# Substitutions in a minibinder designed against a spinach Arc-like protein

Target, the activity-regulated cytoskeleton-associated protein-like sequence from Spinacia oleracea (possibly a single domain): MFFDGKGNPKQHVAHFIETCNNAGTEGDLLVKQFVRSLKEVAFDWYTDELAPGSIDSWDQMEKMFLNRFFNTRRIVSMLELTQTNQLEGEPVVEYIDRWRTLSLQCKDHLHETSAIDMCIQGMDWDLVYILQGIRPRTIQDLATRAHEMENSLANHEEKSD

Starting binder, 63 residues: SFEDIRKQLLESLKKRAKKAGYKNEEELYEKFEKFIKDIEKEGGLSESEIALKYLEFMKRVLN

Here is the predicted structure of the unmutated complex.
């Protein structure tokens, strides 16, 4: 009956609606009753993350609930982030996007300097060596610098033929 | 468990050492075991704190 921020949010909505249809609950009461089905992180989302008065209908509640909790079904540990590496043949920009997406799913707060360091350590060695010297200040700057360096290394191999 | 963490970090280290072309694997694993013993002896560290210490370890020994 309760949703705590884990598990299947679509299934929770479906079970909630089935329960409310059996009771004949109308749209405005659906929102109030749905809040009562929330606990822990899910209740905190409703009280702390939503703007006051931002939910005026069941349709809005369902959309906002699914957007919030469908995206957080996968919780990433900081240990998993340290093990996330650039794949063979993967452009560094695509690796950074993938790493950044995983980092947004990490429950622990990660300072941007630590995030940059951790993201760099997962790159191919040639990039790690260079980027540690450059010391980018933001993930966006890291992405720009990493792309430039990867292109430079590719051109070097071409020219040295 | 701590043994599970140790296994995850060792596998991560092996992959990164291979990518870096690190030649002296015995020395690397000796440093890793010392790192693990220091973490275990300190005790009370969260998983996130261990991950950050491992990041600094990797920077120190692979770069």
């Amino acid at each position: 009956m309760f949703f705590d921020g884990k598990g299947n949010p679509k299934q929770h909505v479906a079970h909630f609606i089935e329960t409310c249809n059996n009771a004949g609950t109308e749209g405005d009461l659906l929102v109030k009753q749905f809040v009562r089905s929330l606990k822990e992180v899910a209740f905190d989302w409703y009280t702390d993350e939503l703007a006051p008065g931002s939910i005026d209908s069941w349709d809005q509640m369902e959309k906002m609930f699914l957007n919030r909790f469908f995206n957080t079904r996968r919780i990433v540990s900081m240990l998993e982030l340290t093990q996330t590496n650039q794949l063979e043949g993967e452009p560094v920009v695509e690796y950074i996007d993938r790493w950044r997406t995983l980092s947004l799913q990490c429950k622990d707060h990660l300072h941007e300097t630590s995030a940059i360091d951790m993201c760099i350590q997962g790159m191919d060695w040639d990039l790690v060596y260079i980027l540690q010297g450059i010391r980018p200040r933001t993930i966006q700057d890291l992405a720009t610098r990493a792309h430039e360096m990867e292109n430079s290394l590719a051109n070097h191999e071409e020219k040295s033929d | 468990s701590f043994e599970d963490i140790r296994k995850q970090l060792l596998e991560s280290l092996k992959k990164r050492a291979k990518k870096a072309g690190y030649k002296n694997e015995e020395e690397l694993y000796e440093k890793f075991e010392k790192f693990i013993k220091d973490i275990e002896k300190e005790g009370g560290l969260s998983e996130s704190e261990i991950a950050l210490k491992y990041l600094e370890f990797m920077k120190r020994v692979l770069n």

The site was largely helical. It combined the target's nonpolar Met78, Leu79, Met118 and Trp125 with polar residues such as Thr82, Gln83, Asn85 and Gln121 and the acidic Glu88, Asp108, Asp117 and Asp124. The binder faced it with helices 1 and 3.

All structures and effects described here were computed, and none has been confirmed by experiment. In each round, a script made substitutions in the reference, the best design up to that point.

## Round 1. Y54F

Y54F, in helix 3, gave a poorer predicted binder. Tyr54 had rested against the target's Thr82. Phenylalanine keeps the ring and drops only the hydroxyl, yet the variant could not be placed reliably on the target. The original contact did not explain this sensitivity, and the starting design remained the reference.

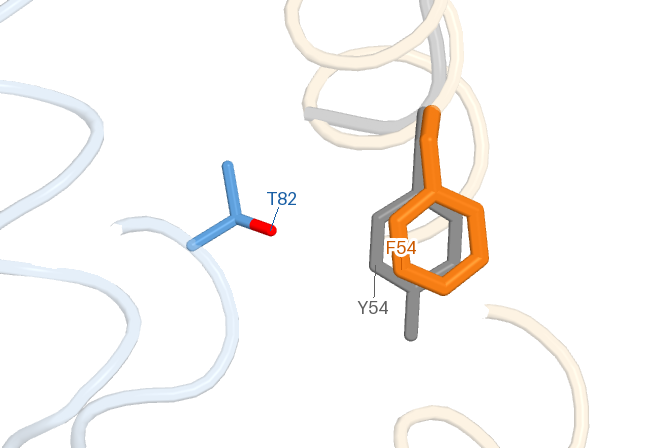
Y54F near the target's Thr82, with the old side chain in gray, the new one in orange and target residues in blue. Dashes in these pictures mark polar contacts in a single prediction; the description keeps to bonds found in a majority of the models.

## Round 2. A20L

A20L, in helix 1, left predicted binding essentially unchanged. Alanine and leucine both lay against the target's Trp125, suggesting room for a larger side chain but little reward for it. Elsewhere, the binder's Lys59 added packing against Asp117, while its Asn63 lost a hydrogen bond to Gln121. The substitution was not kept.

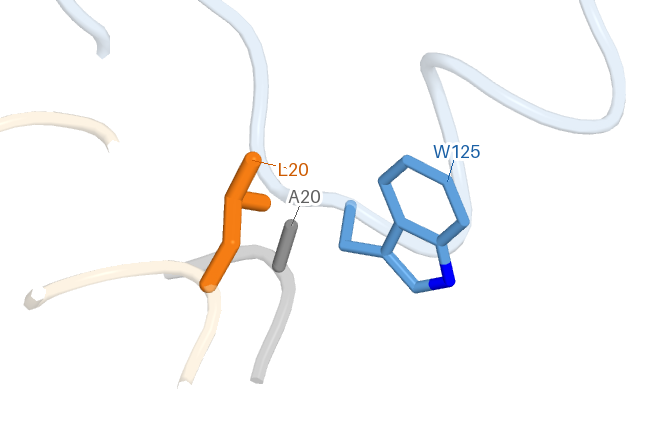
A20L beside the target's Trp125.

## Round 3. R16E

The predicted effect of R16E, in helix 1, was strongly negative. Arg16 had hydrogen-bonded to the target's Asn85 and to the backbone of Thr82 and Gln121, while also packing against Gln121. Glutamate is shorter and cannot donate hydrogen bonds to backbone carbonyls, which may explain why no dependable binding arrangement emerged. Arg16 was retained.

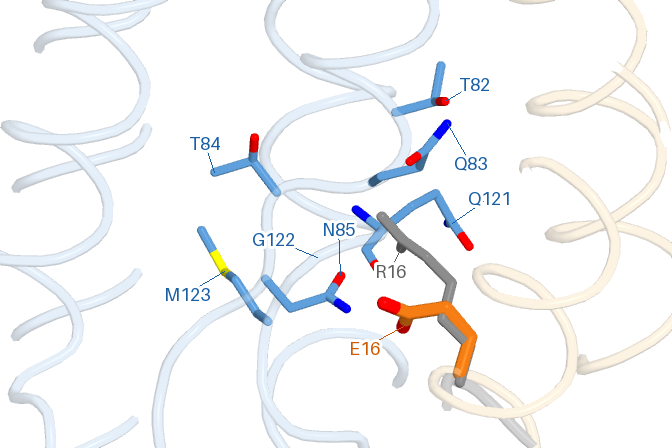
R16E laid onto the earlier design's pose, near the target's Thr82, Asn85 and Gln121.

## Round 4. A51M and L62A

With A51M and L62A, both in helix 3, the design underperformed in silico. Ala51 had nestled against the target's Met78 and Leu79, whereas Leu62 only grazed Trp125. The variant's position on the target was uncertain. Methionine may have crowded a space suited to alanine, but the two effects could not be separated, and neither substitution was kept.

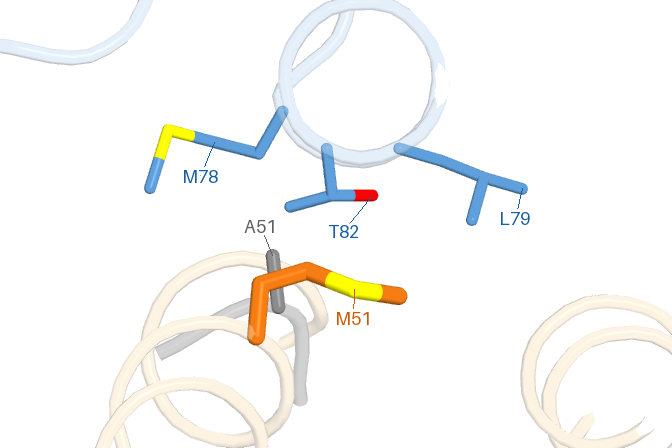
A51M beside the target's Met78, Leu79 and Thr82.

## Round 5. E47K and K59R

E47K and K59R, also in helix 3, together had a negative predicted effect. Glu47 had leaned on the target's Leu79, and Lys59 had formed a salt bridge with Asp117 while lying against Gln121. One substitution reversed a charge, and the other kept a charge but changed its shape. Without a trustworthy model of the complex, the cause remained open. The reference stayed as it was.

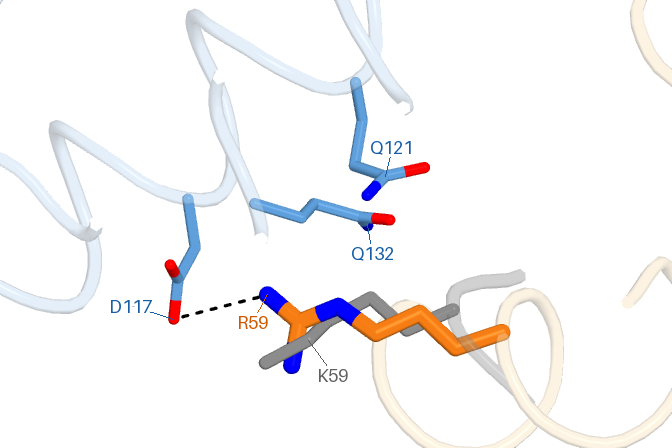
K59R near the target's Asp117, Gln121 and Gln132.

## Round 6. S12N and Y54N

Combining S12N in helix 1 with Y54N in helix 3 produced a better predicted binder. Ser12 had only brushed the target's Thr82 and Gln83, whereas Asn12 packed against Gln83 and hydrogen-bonded to Asn85. Asn54 gave up the tyrosine's contact with Thr82 and found no consistent partner. The binder also lost packing from Ser48 to Asp108 and from Leu55 to Asp117, along with Asn63's hydrogen bond to Gln121.

The longer reach of Asn12 into a polar patch was a plausible source of the gain, although neither substitution was tested alone. Despite round 1, tyrosine at position 54 was evidently dispensable in this combination. The variant became the reference.

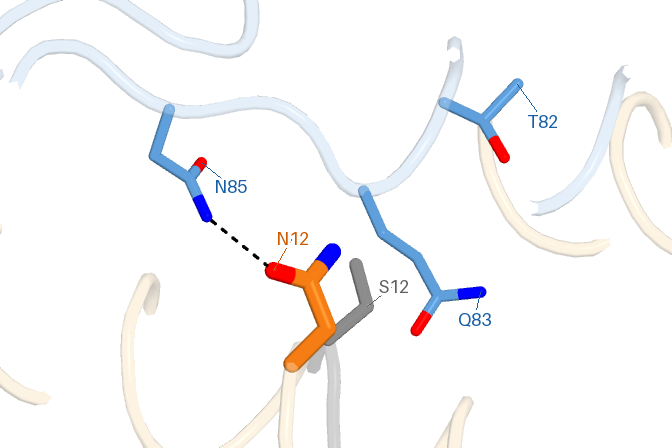
S12N beside the target's Thr82, Gln83 and Asn85.

## Round 7. A51S

A51S underperformed the new reference in silico. Ala51 had packed against the target's Met78, Leu79 and Thr82. Serine kept only the Met78 packing and added a hydrogen bond to the backbone of Leu79. That bond apparently did not repay the cost of placing a hydroxyl in a mostly nonpolar spot, and alanine was retained.

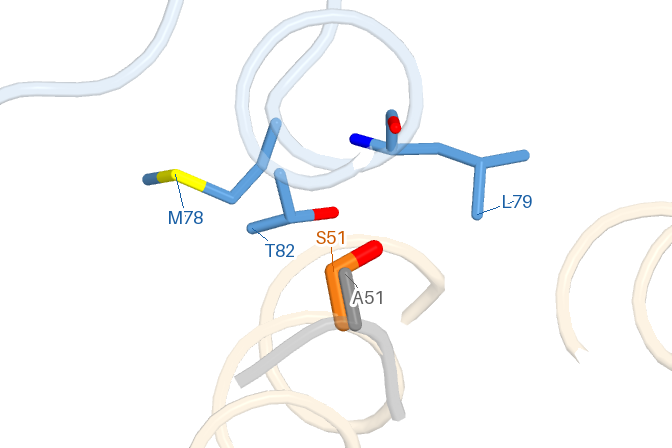
A51S against the target's Met78, Leu79 and Thr82.

## Round 8. L9F and K19E

L9F with K19E, both in helix 1, made a much poorer predicted binder. Leu9 had made only marginal contact with the target's Leu79 and Gln83. Lys19 had formed a salt bridge with Asp124 and a hydrogen bond to the backbone of Gln86. The variant could not be positioned with confidence. Glutamate facing an acidic loop was a likely liability, though the bulkier Phe9 may also have contributed. Both substitutions were dropped.

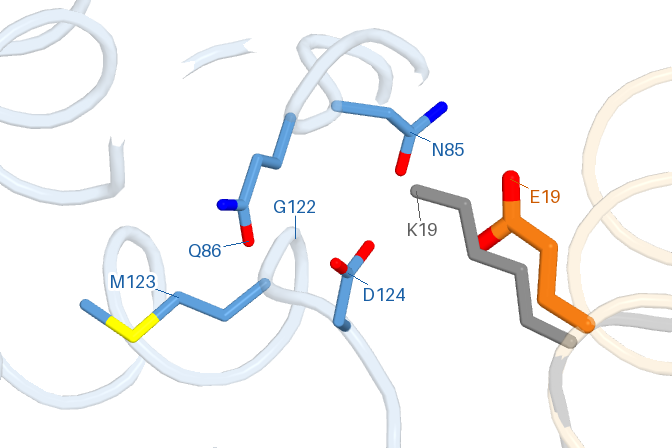
K19E laid onto the earlier design's pose, near the target's Gln86 and Asp124.

## Round 9. K19Q and A20L

For K19Q with A20L, the predicted effect was sharply negative. The neutral Gln19 held neither of the lysine's bonds to the target, while Leu20 still touched Trp125. The binder's Arg16 also shifted, trading its Thr82 and Asn85 hydrogen bonds and its Gln121 packing for contacts with Gly122 and the Met123 backbone. Since A20L alone had been neutral in the starting design, suspicion fell mainly on the loss of lysine. The reference was unchanged.

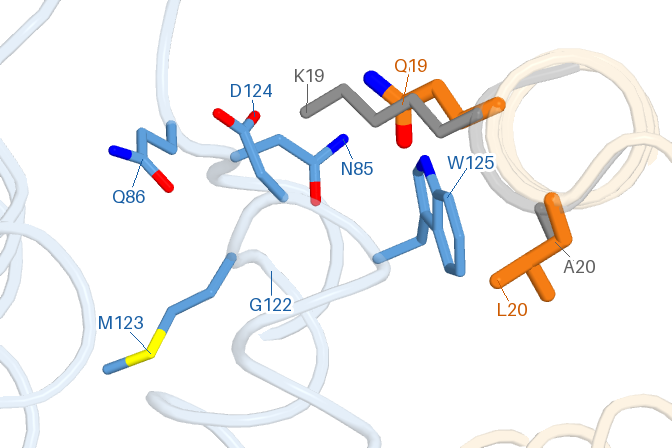
K19Q and A20L near the target's Gln86, Asp124 and Trp125.

## Round 10. K19I

K19I on its own underperformed by a wide margin in silico. Isoleucine's branched hydrocarbon can supply neither the salt bridge to the target's Asp124 nor the hydrogen bond to the Gln86 backbone, and the modelled complex was unreliable. This isolated position 19 as sensitive, probably because the loops it faced called for a long, positively charged side chain. Lys19 stayed.

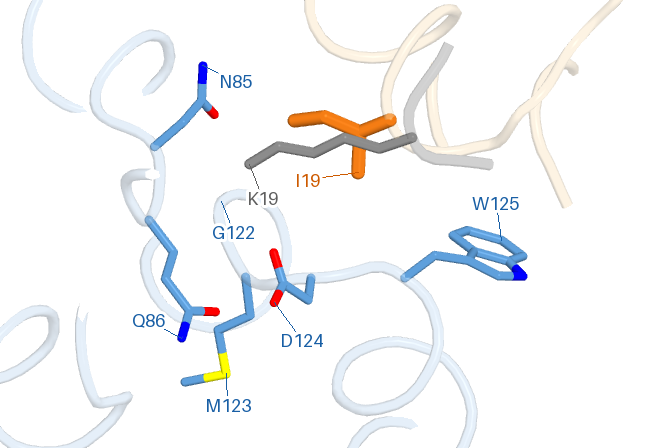
K19I near the target's Gln86, Asp124 and Trp125.

## Round 11. R16S and K19Y

The variant carrying R16S and K19Y was a far poorer predicted binder. It lacked both basic side chains that had tied helix 1 to the target's Thr82, Asn85, Gln86, Gln121 and Asp124, and no clear binding mode was found. Serine was probably too short to replace arginine, and tyrosine offered no positive charge, but their separate costs were unknown. Neither was carried forward.

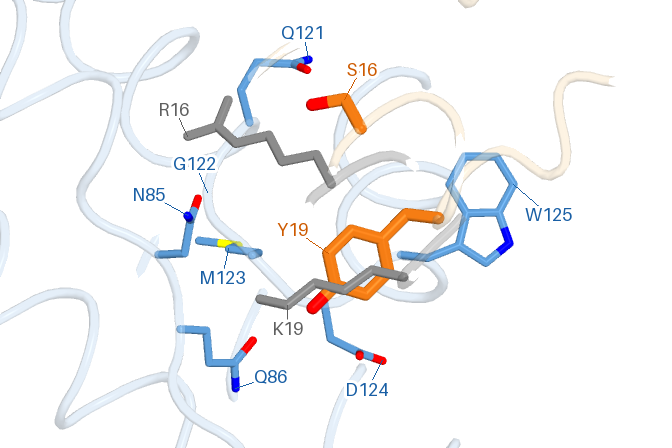
R16S and K19Y near the target's Asn85, Gln86, Gln121 and Asp124.

## Round 12. R6K and Y29K

R6K in helix 1 and Y29K in helix 2 jointly had a positive predicted effect. Neither position made lasting contact with the target before or after substitution, so the contacts did not account for the result. An indirect influence on the binder's fold or overall charge was conceivable. Both substitutions entered the reference.

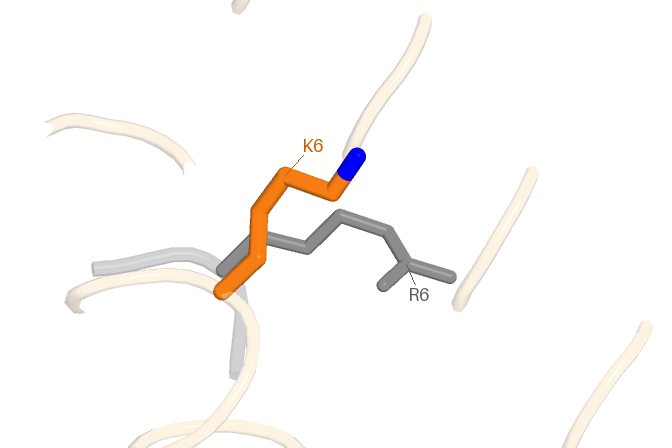
R6K, with no target residue close enough to be drawn.

## Round 13. M58R

With M58R, in helix 3, the design outperformed the reference in silico. Met58 had lacked a regular partner, whereas Arg58 hydrogen-bonded to the backbone of the target's Thr82. The binder's Arg16 released that backbone and Asn85, engaging Gly122 and the Met123 backbone instead. In helix 1, Leu9 also gained packing against Gln83, while Gln8 lost its hydrogen bond to that residue.

A similar shift of Arg16 had accompanied a predicted loss in round 9. Here a second long hydrogen-bond donor took over at Thr82, which may have made the rearrangement favorable. This design became the reference.

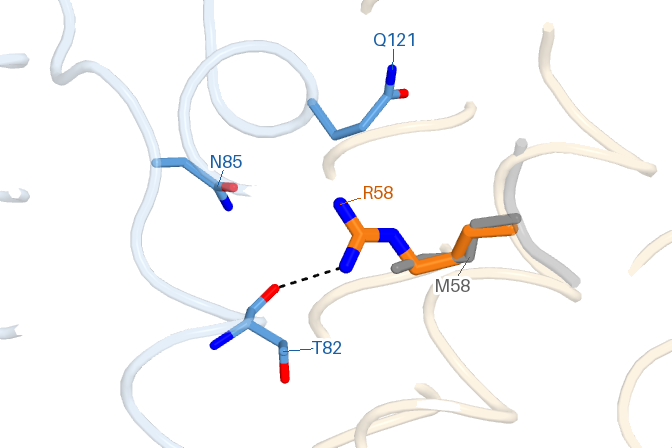
M58R near the target's Thr82, Asn85 and Gln121.

## Round 14. K19M and L62M

K19M with L62M yielded a poorer predicted binder. In the current reference, Lys19 formed its salt bridge with the target's Glu88, and Met19 replaced this with simple packing against Asp124. Met62 touched Trp125, as Leu62 now did. The binder's Arg16 and Arg58 gained backbone hydrogen bonds to Gly122 and Gln121, respectively, but Arg16 lost its contacts with Trp125 and Asn63 its bond to Gln121. The result again suggested that position 19 needed charge as well as length, although L62M could not be excluded as a cause. Neither was kept.

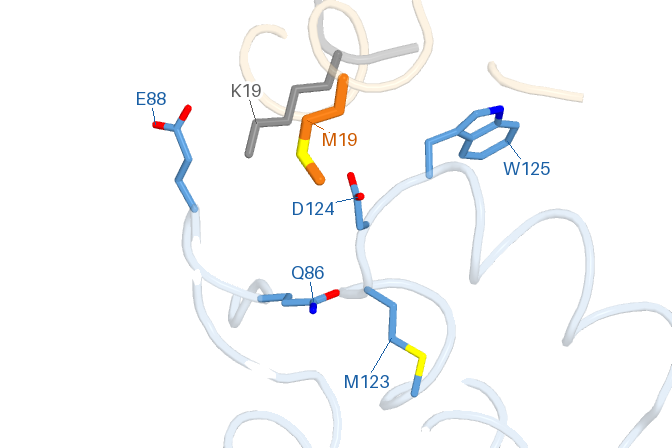
K19M near the target's Glu88, Asp124 and Trp125.

## Round 15. R16M and E47V

The predicted effect of R16M with E47V was markedly negative. Arg16 had hydrogen-bonded to the backbone of the target's Gln121 and Met123 and contacted Gly122 and Trp125, whereas Met16 merely rested against Asn85. Val47 preserved the packing on Leu79. The binder's Lys19 exchanged its Glu88 salt bridge for a bond to the Gln86 backbone, Leu62 left Trp125, and Asn63 lost its bond to Gln132. In line with round 3, removing arginine's hydrogen-bond donors seemed the likelier cause. The reference stood.

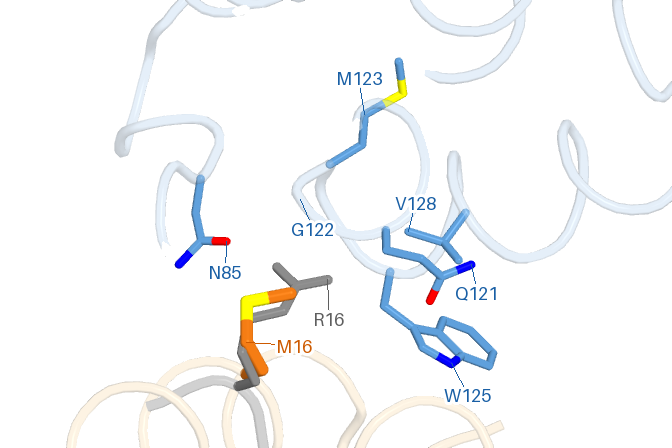
R16M near the target's Asn85, Gln121, Met123 and Trp125.

## Round 16. K19L and E47M

Paired with E47M, K19L underperformed in silico. Leu19 could not form the salt bridge to the target's Glu88 and only skimmed Trp125, while Met47 kept the contact with Leu79. The binder's Arg16, Arg58 and Asn63 gained and lost the same contacts as in round 14. Loss of the lysine's charge was again a plausible explanation, though it was not isolated, and both substitutions were discarded.

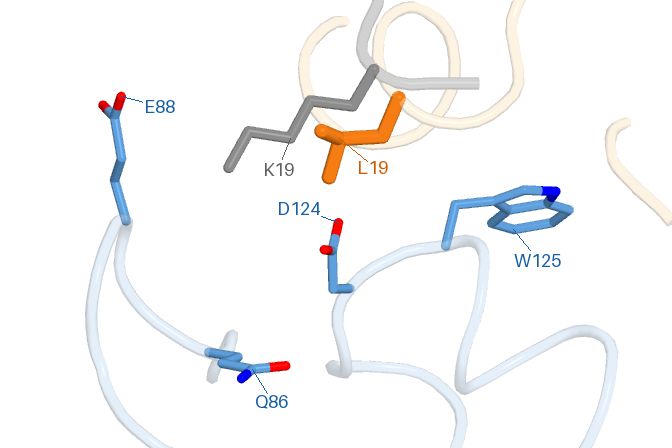
K19L near the target's Glu88, Asp124 and Trp125.

## Final design and preferences of the target

The best design was the round 13 variant, carrying R6K, S12N, Y29K, Y54N and M58R. It was a far better predicted binder than the starting design, and its interface was modelled with confidence.

Final binder: SFEDIKKQLLENLKKRAKKAGYKNEEELKEKFEKFIKDIEKEGGLSESEIALKNLEFRKRVLN

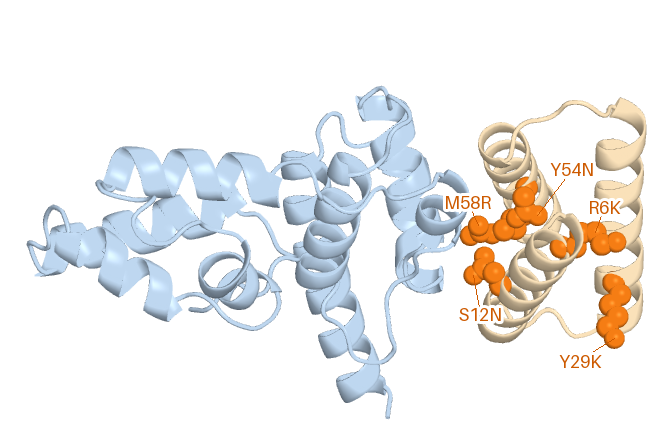
The final complex, with the target in pale blue, the binder in pale orange and side chains that differ from the start as orange spheres.

The predictions favored long, basic side chains facing the target's backbone and acidic loops. The binder's Arg16 bonded to the backbone of Gln121 and Met123, Arg58 to that of Thr82, and Lys19 paired with Glu88 or, earlier, Asp124. Every variant that replaced Arg16 or Lys19 was a poorer predicted binder, arguing against acidic, neutral polar or nonpolar replacements. Asn12 appeared to suit the target's Gln83 and Asn85, although it was introduced together with Asn54.

Against the target's Met78 and Leu79, the predictions favored a small, nonpolar Ala51. Serine was detrimental there, and methionine possibly so. The binder's Ile5, Leu52 and Leu55 supplied further nonpolar packing, and Lys59 paired with Asp117, though none was varied alone. Ala20, Leu62 and Asn63 lay against the target's Trp125, where extra bulk at position 20 brought no predicted benefit. Overall, the predictions favored compact nonpolar packing combined with arginine and lysine reaching the polar parts of the site.